# Varying a minibinder against a Bacillota peptidase S9 domain protein

The target was a peptidase S9 prolyl oligopeptidase catalytic domain-containing protein from Bacillota, possibly just one domain of it.

Target sequence: MPFETKESQWNGYQRLDFQSDGHSALIIRPKENAKGNPWVWRAEFFGAFDWADRELLSRGWHIGYAQYSNLYGCPAAVEGMRSFYRQVTEELGLSPKPSIFGFSRGGLYTVNYAAAYPDSVSSLYLDAAVLDIRSWPGGKYTGIGSPQCWQECLQCYGLTEESVKNFRGNPLDHAAALAKAGIPVIAVAGDADEIVPYPENTEIFERVYRQNGGQIQVILKPGVGHHPHSLEDPEAIVGFIIEAFAEAFAGSRDSK

Starting minibinder: MSDYDVDNPAFRREAAELAKESLGIGSEEDVAEMLEKGSRDAVEFLLYDLVALGRRARERGTLPAFLKSPDAKAIARELLRITR

In silico complex, binder last:
Amino acid sequence: MPFETKESQWNGYQRLDFQSDGHSALIIRPKENAKGNPWVWRAEFFGAFDWADRELLSRGWHIGYAQYSNLYGCPAAVEGMRSFYRQVTEELGLSPKPSIFGFSRGGLYTVNYAAAYPDSVSSLYLDAAVLDIRSWPGGKYTGIGSPQCWQECLQCYGLTEESVKNFRGNPLDHAAALAKAGIPVIAVAGDADEIVPYPENTEIFERVYRQNGGQIQVILKPGVGHHPHSLEDPEAIVGFIIEAFAEAFAGSRDSK
Amino acid sequence: MSDYDVDNPAFRREAAELAKESLGIGSEEDVAEMLEKGSRDAVEFLLYDLVALGRRARERGTLPAFLKSPDAKAIARELLRITR
């Protein structure tokens, strides 16, 4: 191994735990690598509602996770994510174009990273994703919010209650640029979500994405709240992700 | 904050009380075991959301309906799956 790792097993797959820029990180290795060494990058909550993650793993994808908890996808978190990306792509040979999974608050990390580094992604999977910090943890519209997380979030972004009103660094603010960059997105959400309201997040993101020529598929779950995330039969998600990787790989393999 | 700190015994007891109907757990020790067995971030996320939704339901007078809701059941099932 090119750096210090602790080896173990996770659901019958090899697990490597290591440090990435002072943060705990891990890779789950498939039994046999799919062509191009594709990987799932789980931004938050590795191990929860992971039907799509585990299906891709069974098809030869790696799973990667680096713990940047309680940073709300702020610029410092995005740069830390970039350090993890370089470590696993340069030192472990993983694909330069992961599929990044943004569940709930993980949407902040996922979209903000892709906005900063659009050439380093094959697709995004957003699930009940936070796309505007005023929606969550702010609770400024219809959702329940989180006063504790809100104060932490403002601090991470260097914002105040007043300055956040004009803040334009949210995933929703990046949607047009990501659409024009040609990054495919699949989103799953419940239409009864009181934590991360669909009308305040995924619905707006989809509208902006389509208006800017972006490729997006939205699976809305009628009557479902914030949980469960994902789909127990994840084939619609998995198929989208595999196709997006193949398209990105085809473009990367040929000259421009 | 102390109100949503998974290392706080009072928080653990509240999470256990909310999870009792769905998980069959009843103690802060059961919650502590979950935090050690599962991916800590995932368990913390699920416990946090359970308590946050439970408190909102209590404020609205809808706690019994919440405890039977698909949301609460999904949290409970996933906590059991990832800690076993």

All structures and binding outcomes described here came from computer prediction, and none was measured.

## Helices 3 and 5 against the target's loops

The first variant carried I82L in the binder's helix 5, where isoleucine only grazed the target's G47. The prediction placed it level with the starting design, which remained the reference, the design to beat. Leucine settled against G47, and the binder's E78 no longer sat near the like charge of the target's D50, but neither shift brought a clear benefit.

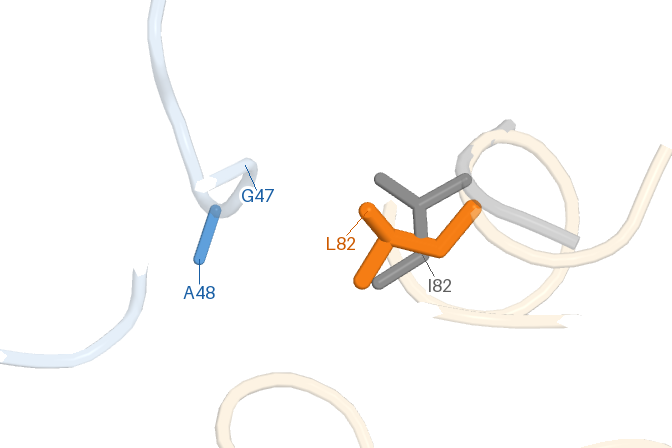
The binder's I82L beside the target's G47 and A48, with the old side chain gray, the new one orange and target residues blue. Each close-up shows one of several predicted models, with close polar atoms joined by dashes; only those that persist from model to model count as bonds in the text.

Next came F45A/E78D. The binder's F45, in helix 3, lay against the target's F45, S104 and H229, while E78, in helix 5, rested on the target's F49 and hydrogen-bonded to its backbone. As a result of these changes, much predicted affinity was lost. Alanine reached only the target's F45, whereas aspartate kept both contacts with F49. Removing the ring may have left a gap, though this pair could not apportion the blame.

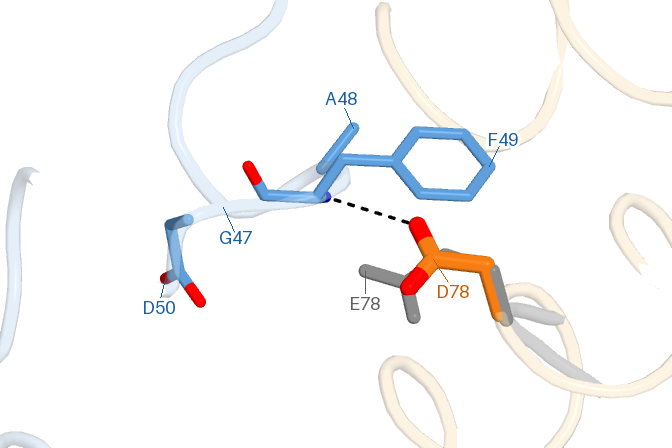
E78D with the target's G47, A48, F49 and D50.

In D49N/P70I, the binder's D49 had touched the target's I195 and hydrogen-bonded to H227, and P70 had no lasting contact. This variant behaved in the model as a binder equivalent to the reference and was not kept. Asparagine preserved the aspartate's contacts, and isoleucine merely brushed the target's H227 and P228. Position 49 apparently did not need a negative charge.

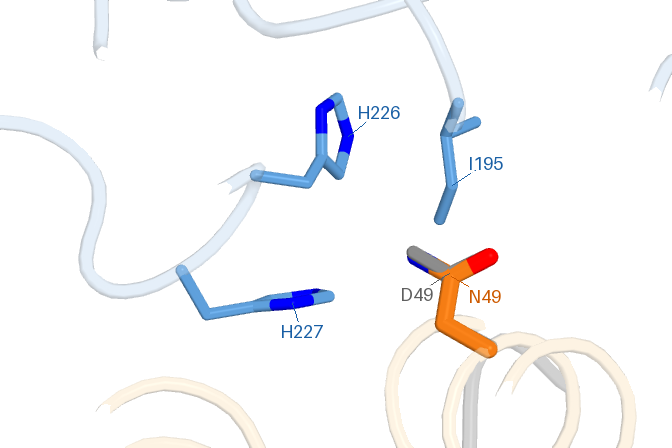
D49N with the target's I195, H226 and H227.

Y48I/I75F replaced a tyrosine that hydrogen-bonded to the target's S146 and an isoleucine that leaned on its H227. The changes severely compromised predicted affinity. I48 hardly reached the target's R105, and although F75 still met H227, the binder's D71 lost its hold on H226 and H227. The larger ring may have disturbed that neighborhood, but either change could have been responsible.

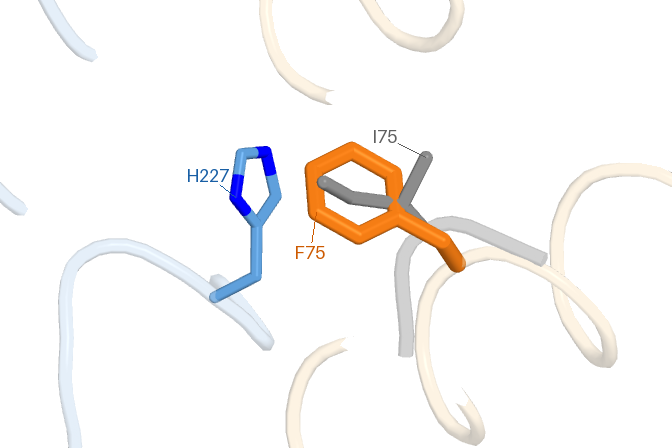
I75F with the target's H227.

## Position 82 and the target's G47

Y48F/I82L removed the hydroxyl that bonded to the target's S146 and again replaced the isoleucine grazing G47. The computed ranking put this variant above the reference, and it became the new reference. L82 sat against G47 as before, while F48 made no persistent target contact. Since I82L alone had been neutral, the gain probably came from Y48F or from the combination. The contacts did not explain it, but the bond to S146 was evidently dispensable.

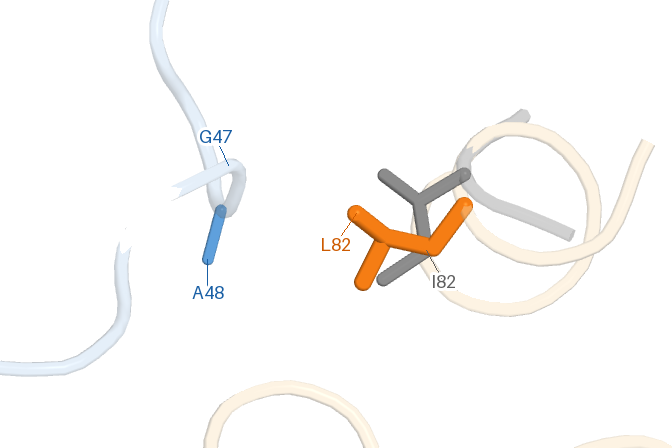
I82L with the target's G47 and A48.

D3K/L82Y altered a binder loop residue that skimmed the target's Q148, along with the leucine on G47. With these changes, modelled affinity was lost. K3 stayed as marginal as the aspartate, and Y82 traded packing for a hydrogen bond to the G47 backbone. The binder's D41 also gained contacts with the target's F45 but approached the like-charged E44. A compact nonpolar group may suit position 82 better, although the charge reversal was not tested separately.

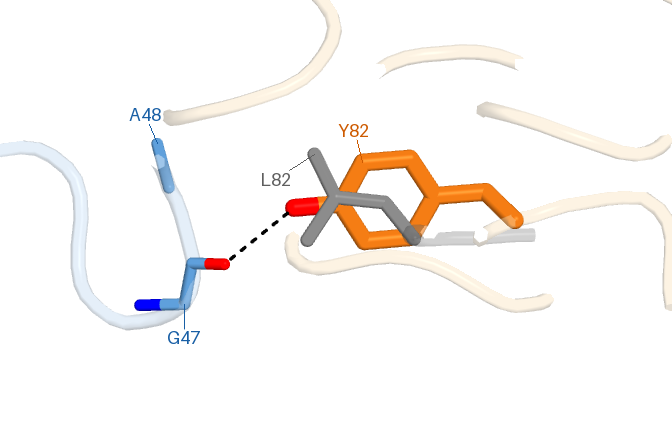
L82Y with the target's G47 and A48.

## Around the target's I195, I144 and F45

L53W/E78F put aromatic rings in place of the helix 3 leucine on the target's I195 and the glutamate on its F49. The variant was predicted to be a badly compromised binder. W53 reached the target's I195, H226 and H227, and F78 covered A48 and F49 but could not form the backbone hydrogen bond. The binder also lost its links from Y4 to Q148, D49 to I195 and R56 to E194. The added bulk probably displaced more useful contacts than it supplied.

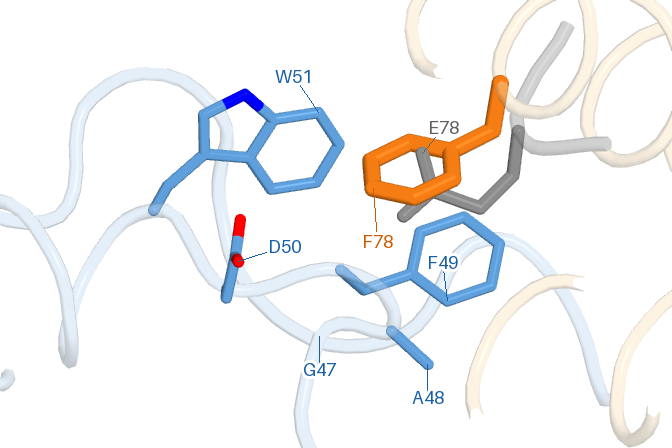
E78F with the target's G47, A48, F49, D50 and W51.

R56H changed a helix 3 arginine that lay on the target's I144 and formed a salt bridge with E194. The change spared predicted affinity without improving it, so the reference stood. Histidine kept the I144 contact and gave up the salt bridge, while the binder's F45 picked up the target's A48. That bridge seemed expendable, perhaps because the binder's R60 offered E194 another partner.

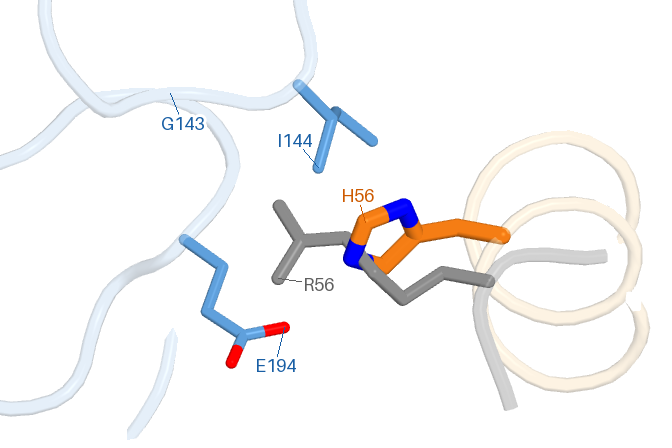
R56H with the target's G143, I144 and E194.

F45M exchanged the binder ring that, in this reference, touched the target's F45, S104, H227 and H229. The model placed it level with the reference, and phenylalanine was retained. Methionine contacted the target's F45 and R105 instead. A long, flexible nonpolar side chain could apparently stand in for the ring, even with different neighbors.

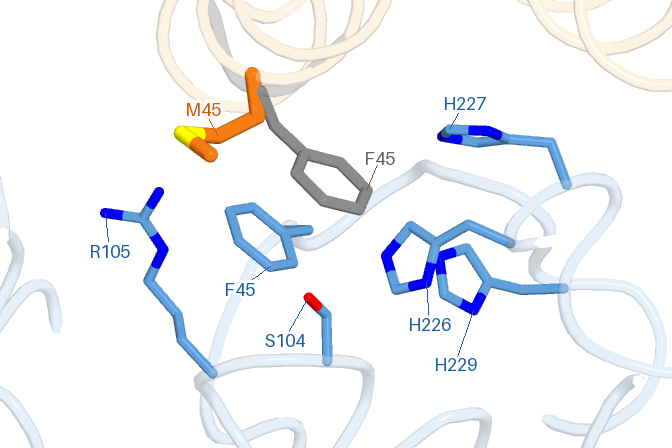
F45M with the target's F45, S104, R105, H226, H227 and H229.

## Helix 5 along the target's H227 and F49

I75L swapped the binder's isoleucine on the target's H227 for its isomer. As a result, predicted affinity fell. Leucine still touched H227, so the contacts offered no explanation. The two side chains branch at different carbons, and the fit may have depended on that shape.

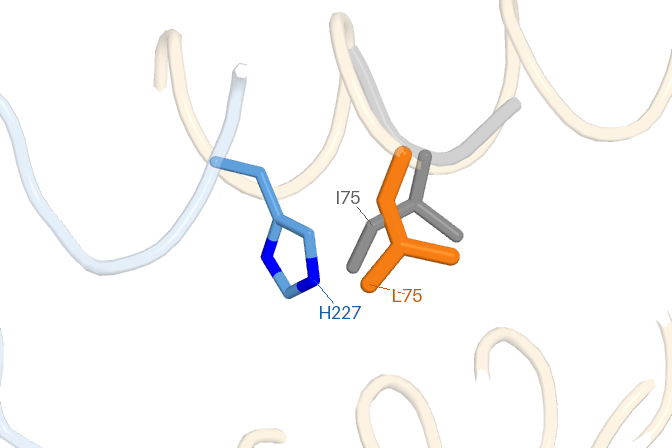
I75L with the target's H227.

A74E replaced the small alanine tucked against the target's H227 and P228. This variant behaved as a weaker binder in the prediction. Glutamate touched the same two residues but gained no hydrogen bond or salt bridge. Partly burying a charge without a partner is usually costly, which may account for the decline.

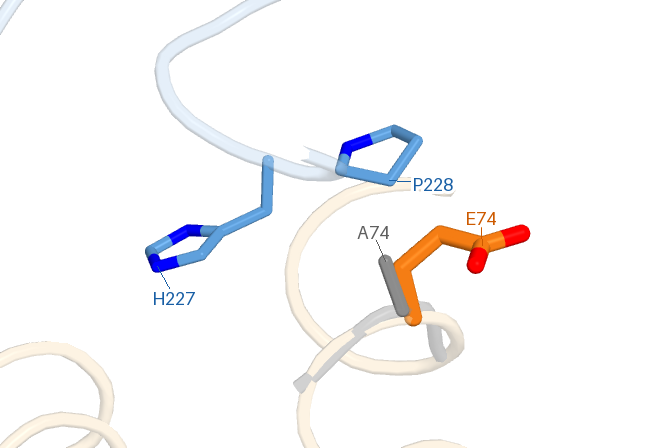
A74E with the target's H227 and P228.

E78I/R81E changed two residues facing one target loop. The binder's E78 bonded to the F49 backbone, while R81 bonded to the G47 backbone and paired with D50, despite lying near the positive R54. The changes sharply reduced expected affinity. I78 lay against the target's F49 and W51 with no hydrogen bond, and E81 made no stable contact. Losing polar anchors from both positions, and bringing an acid toward the target's D50, plausibly loosened this edge.

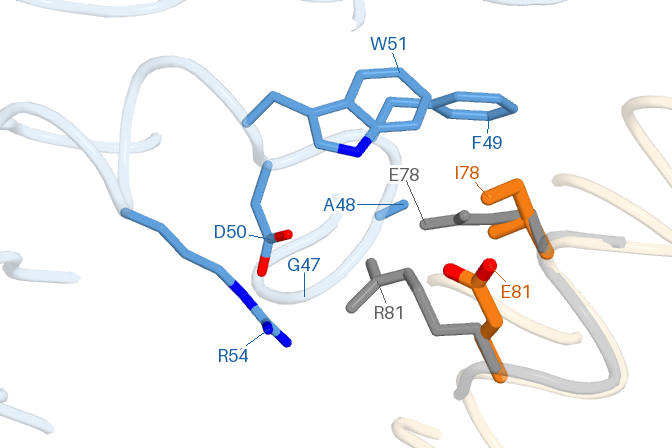
E78I/R81E with the target's G47, A48, F49, D50, W51 and R54.

V43R/A74S combined a change at a helix 3 valine that had no regular target contact with another at the alanine on H227 and P228. The prediction placed it far below the reference. R43 found no target partner, S74 kept only P228, and the binder's Y4 lost its backbone bond to the target's Q148. Serine may have been too polar for this spot, as glutamate seemed to be, but arginine could also have disturbed the binder's own packing.

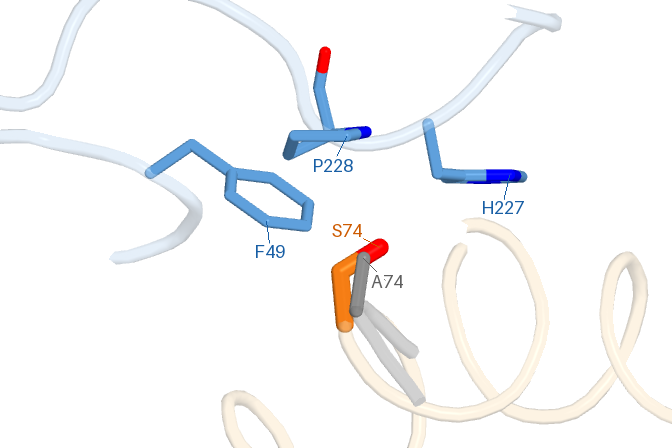
A74S with the target's F49, H227 and P228.

## From the target's F49 across to E194 and H226

In L46F/R60V, the binder's L46 had rested on the target's F49, and R60 had formed a salt bridge with E194. These changes caused a large loss of computed affinity. The new phenylalanine spread over the target's A48, F49 and H227, V60 lacked a steady partner, and the binder's F45 lost touch with the target's H229. Crowding, the missing bridge or both could have been at fault.

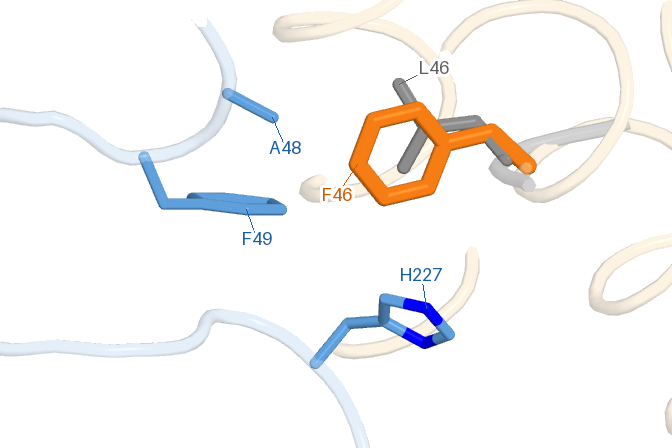
L46F with the target's A48, F49 and H227.

D49V replaced the aspartate that touched the target's I195 and hydrogen-bonded to H227. The variant was modelled as a poorer binder. Valine scarcely met the target's F45 and H227, and the binder shifted position. Its D41 gained a salt bridge to the target's R15, but hydrogen bonds to the target's Q148, F46 and Y65 disappeared. Given that asparagine had been tolerated, the bond from position 49 to H227 likely helped hold the binder in register.

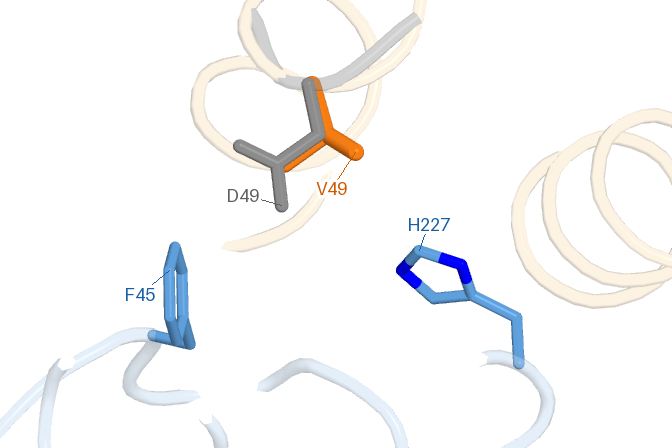
D49V with the target's F45 and H227, the old binder overlaid on the new pose.

E78D was then tried alone, shortening by one carbon the side chain that lay on the target's F49 and bonded to its backbone. The change heavily compromised predicted affinity. Aspartate retained both interactions, and the binder's D41 even gained contacts with the target's F45, so the contacts did not reveal the cause. The shorter reach may have strained the fit. E78D could therefore have been enough to explain the earlier F45A/E78D result, leaving the effect of F45A unknown.

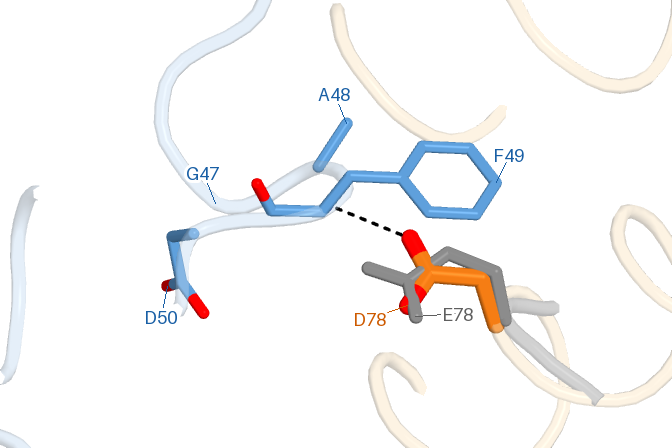
E78D with the target's G47, A48, F49 and D50.

R56F/R81M removed two binder arginines, one engaging the target's I144 and E194, the other its G47 and D50. The computed ranking put the pair below the reference. F56 stayed on I144 without a salt bridge, and M81 made no lasting contact. Because R56H had shed the same bridge harmlessly, the loss of R81 was the likelier cause, although it was never isolated.

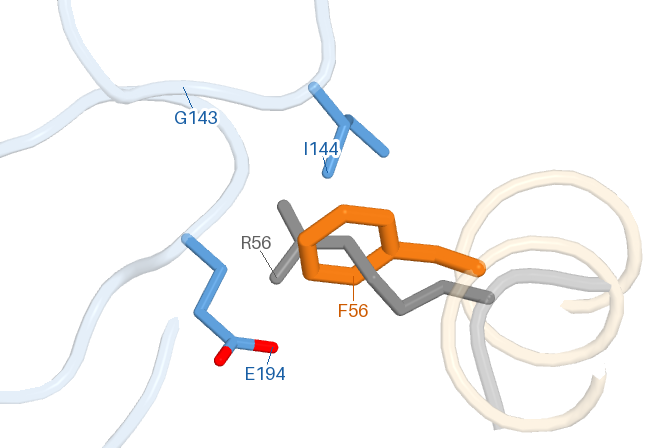
R56F with the target's G143, I144 and E194.

D71E lengthened a helix 5 aspartate that, in this reference, only skimmed the target's G225, H226 and H227. As a result, predicted affinity was gained, and the variant became the reference. Glutamate lay against G225 and H227 and hydrogen-bonded to the backbones of H226 and H227. The extra carbon probably let the carboxylate reach comfortably to a backbone that aspartate had engaged in the starting design but barely reached afterward.

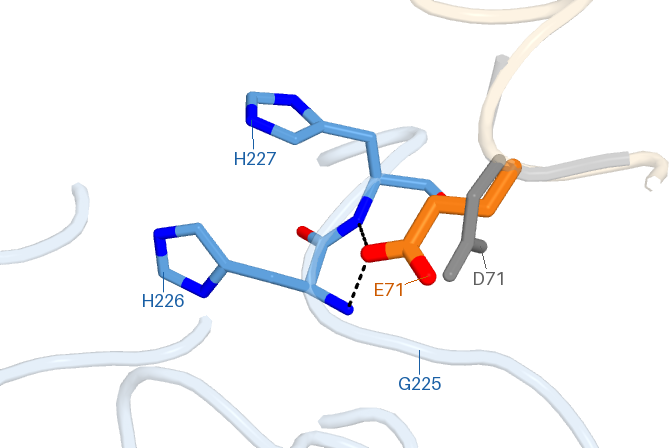
D71E with the target's G225, H226 and H227.

## The interface as a whole

The best design carried Y48F/D71E/I82L. It was predicted to bind far better than the starting design, and its interface was modelled with confidence.

Final minibinder: MSDYDVDNPAFRREAAELAKESLGIGSEEDVAEMLEKGSRDAVEFLLFDLVALGRRARERGTLPAFLKSPEAKAIARELLRLTR

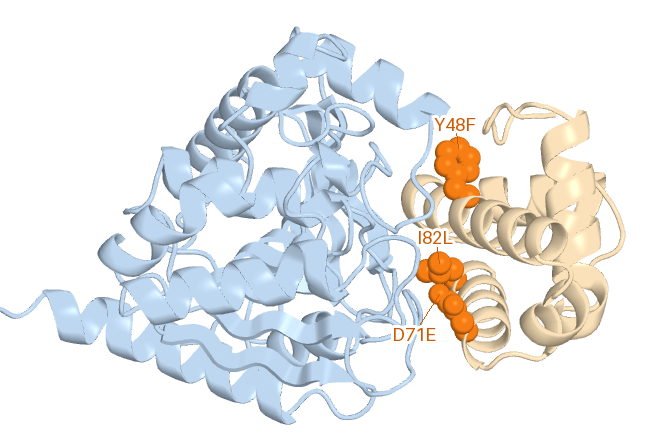
The whole final complex, with the target pale blue, the binder pale orange and the side chains that differ from the start as orange spheres.

Around the target's H227, the predictions favored glutamate at binder position 71 to reach the loop backbone, alanine at 74, isoleucine at 75 and a hydrogen-bonding aspartate or asparagine at 49. Along the target's loop from G47 to D50, they favored a full-length glutamate at 78 and, less certainly, arginine at 81 and leucine at 82.

On helix 3, binder position 45 accepted a large nonpolar side chain, either phenylalanine or methionine, and position 48 did well with phenylalanine. Position 56 could lie on the target's I144 without a salt bridge. The leucines at 46 and 53 and the arginine at 60 seemed worth keeping, though each was changed only as part of a pair.

The predictions argued against shortening or replacing the binder's E78, removing the hydrogen bond at 49, making 74 polar or altering the shape of 75. Variants with aromatic rings at 46, 53, 75, 78 or 82 all fared worse, always alongside a second change. Overall, the modelled target favored side chains of the right length to meet its loop backbones over bulk that simply touched more residues.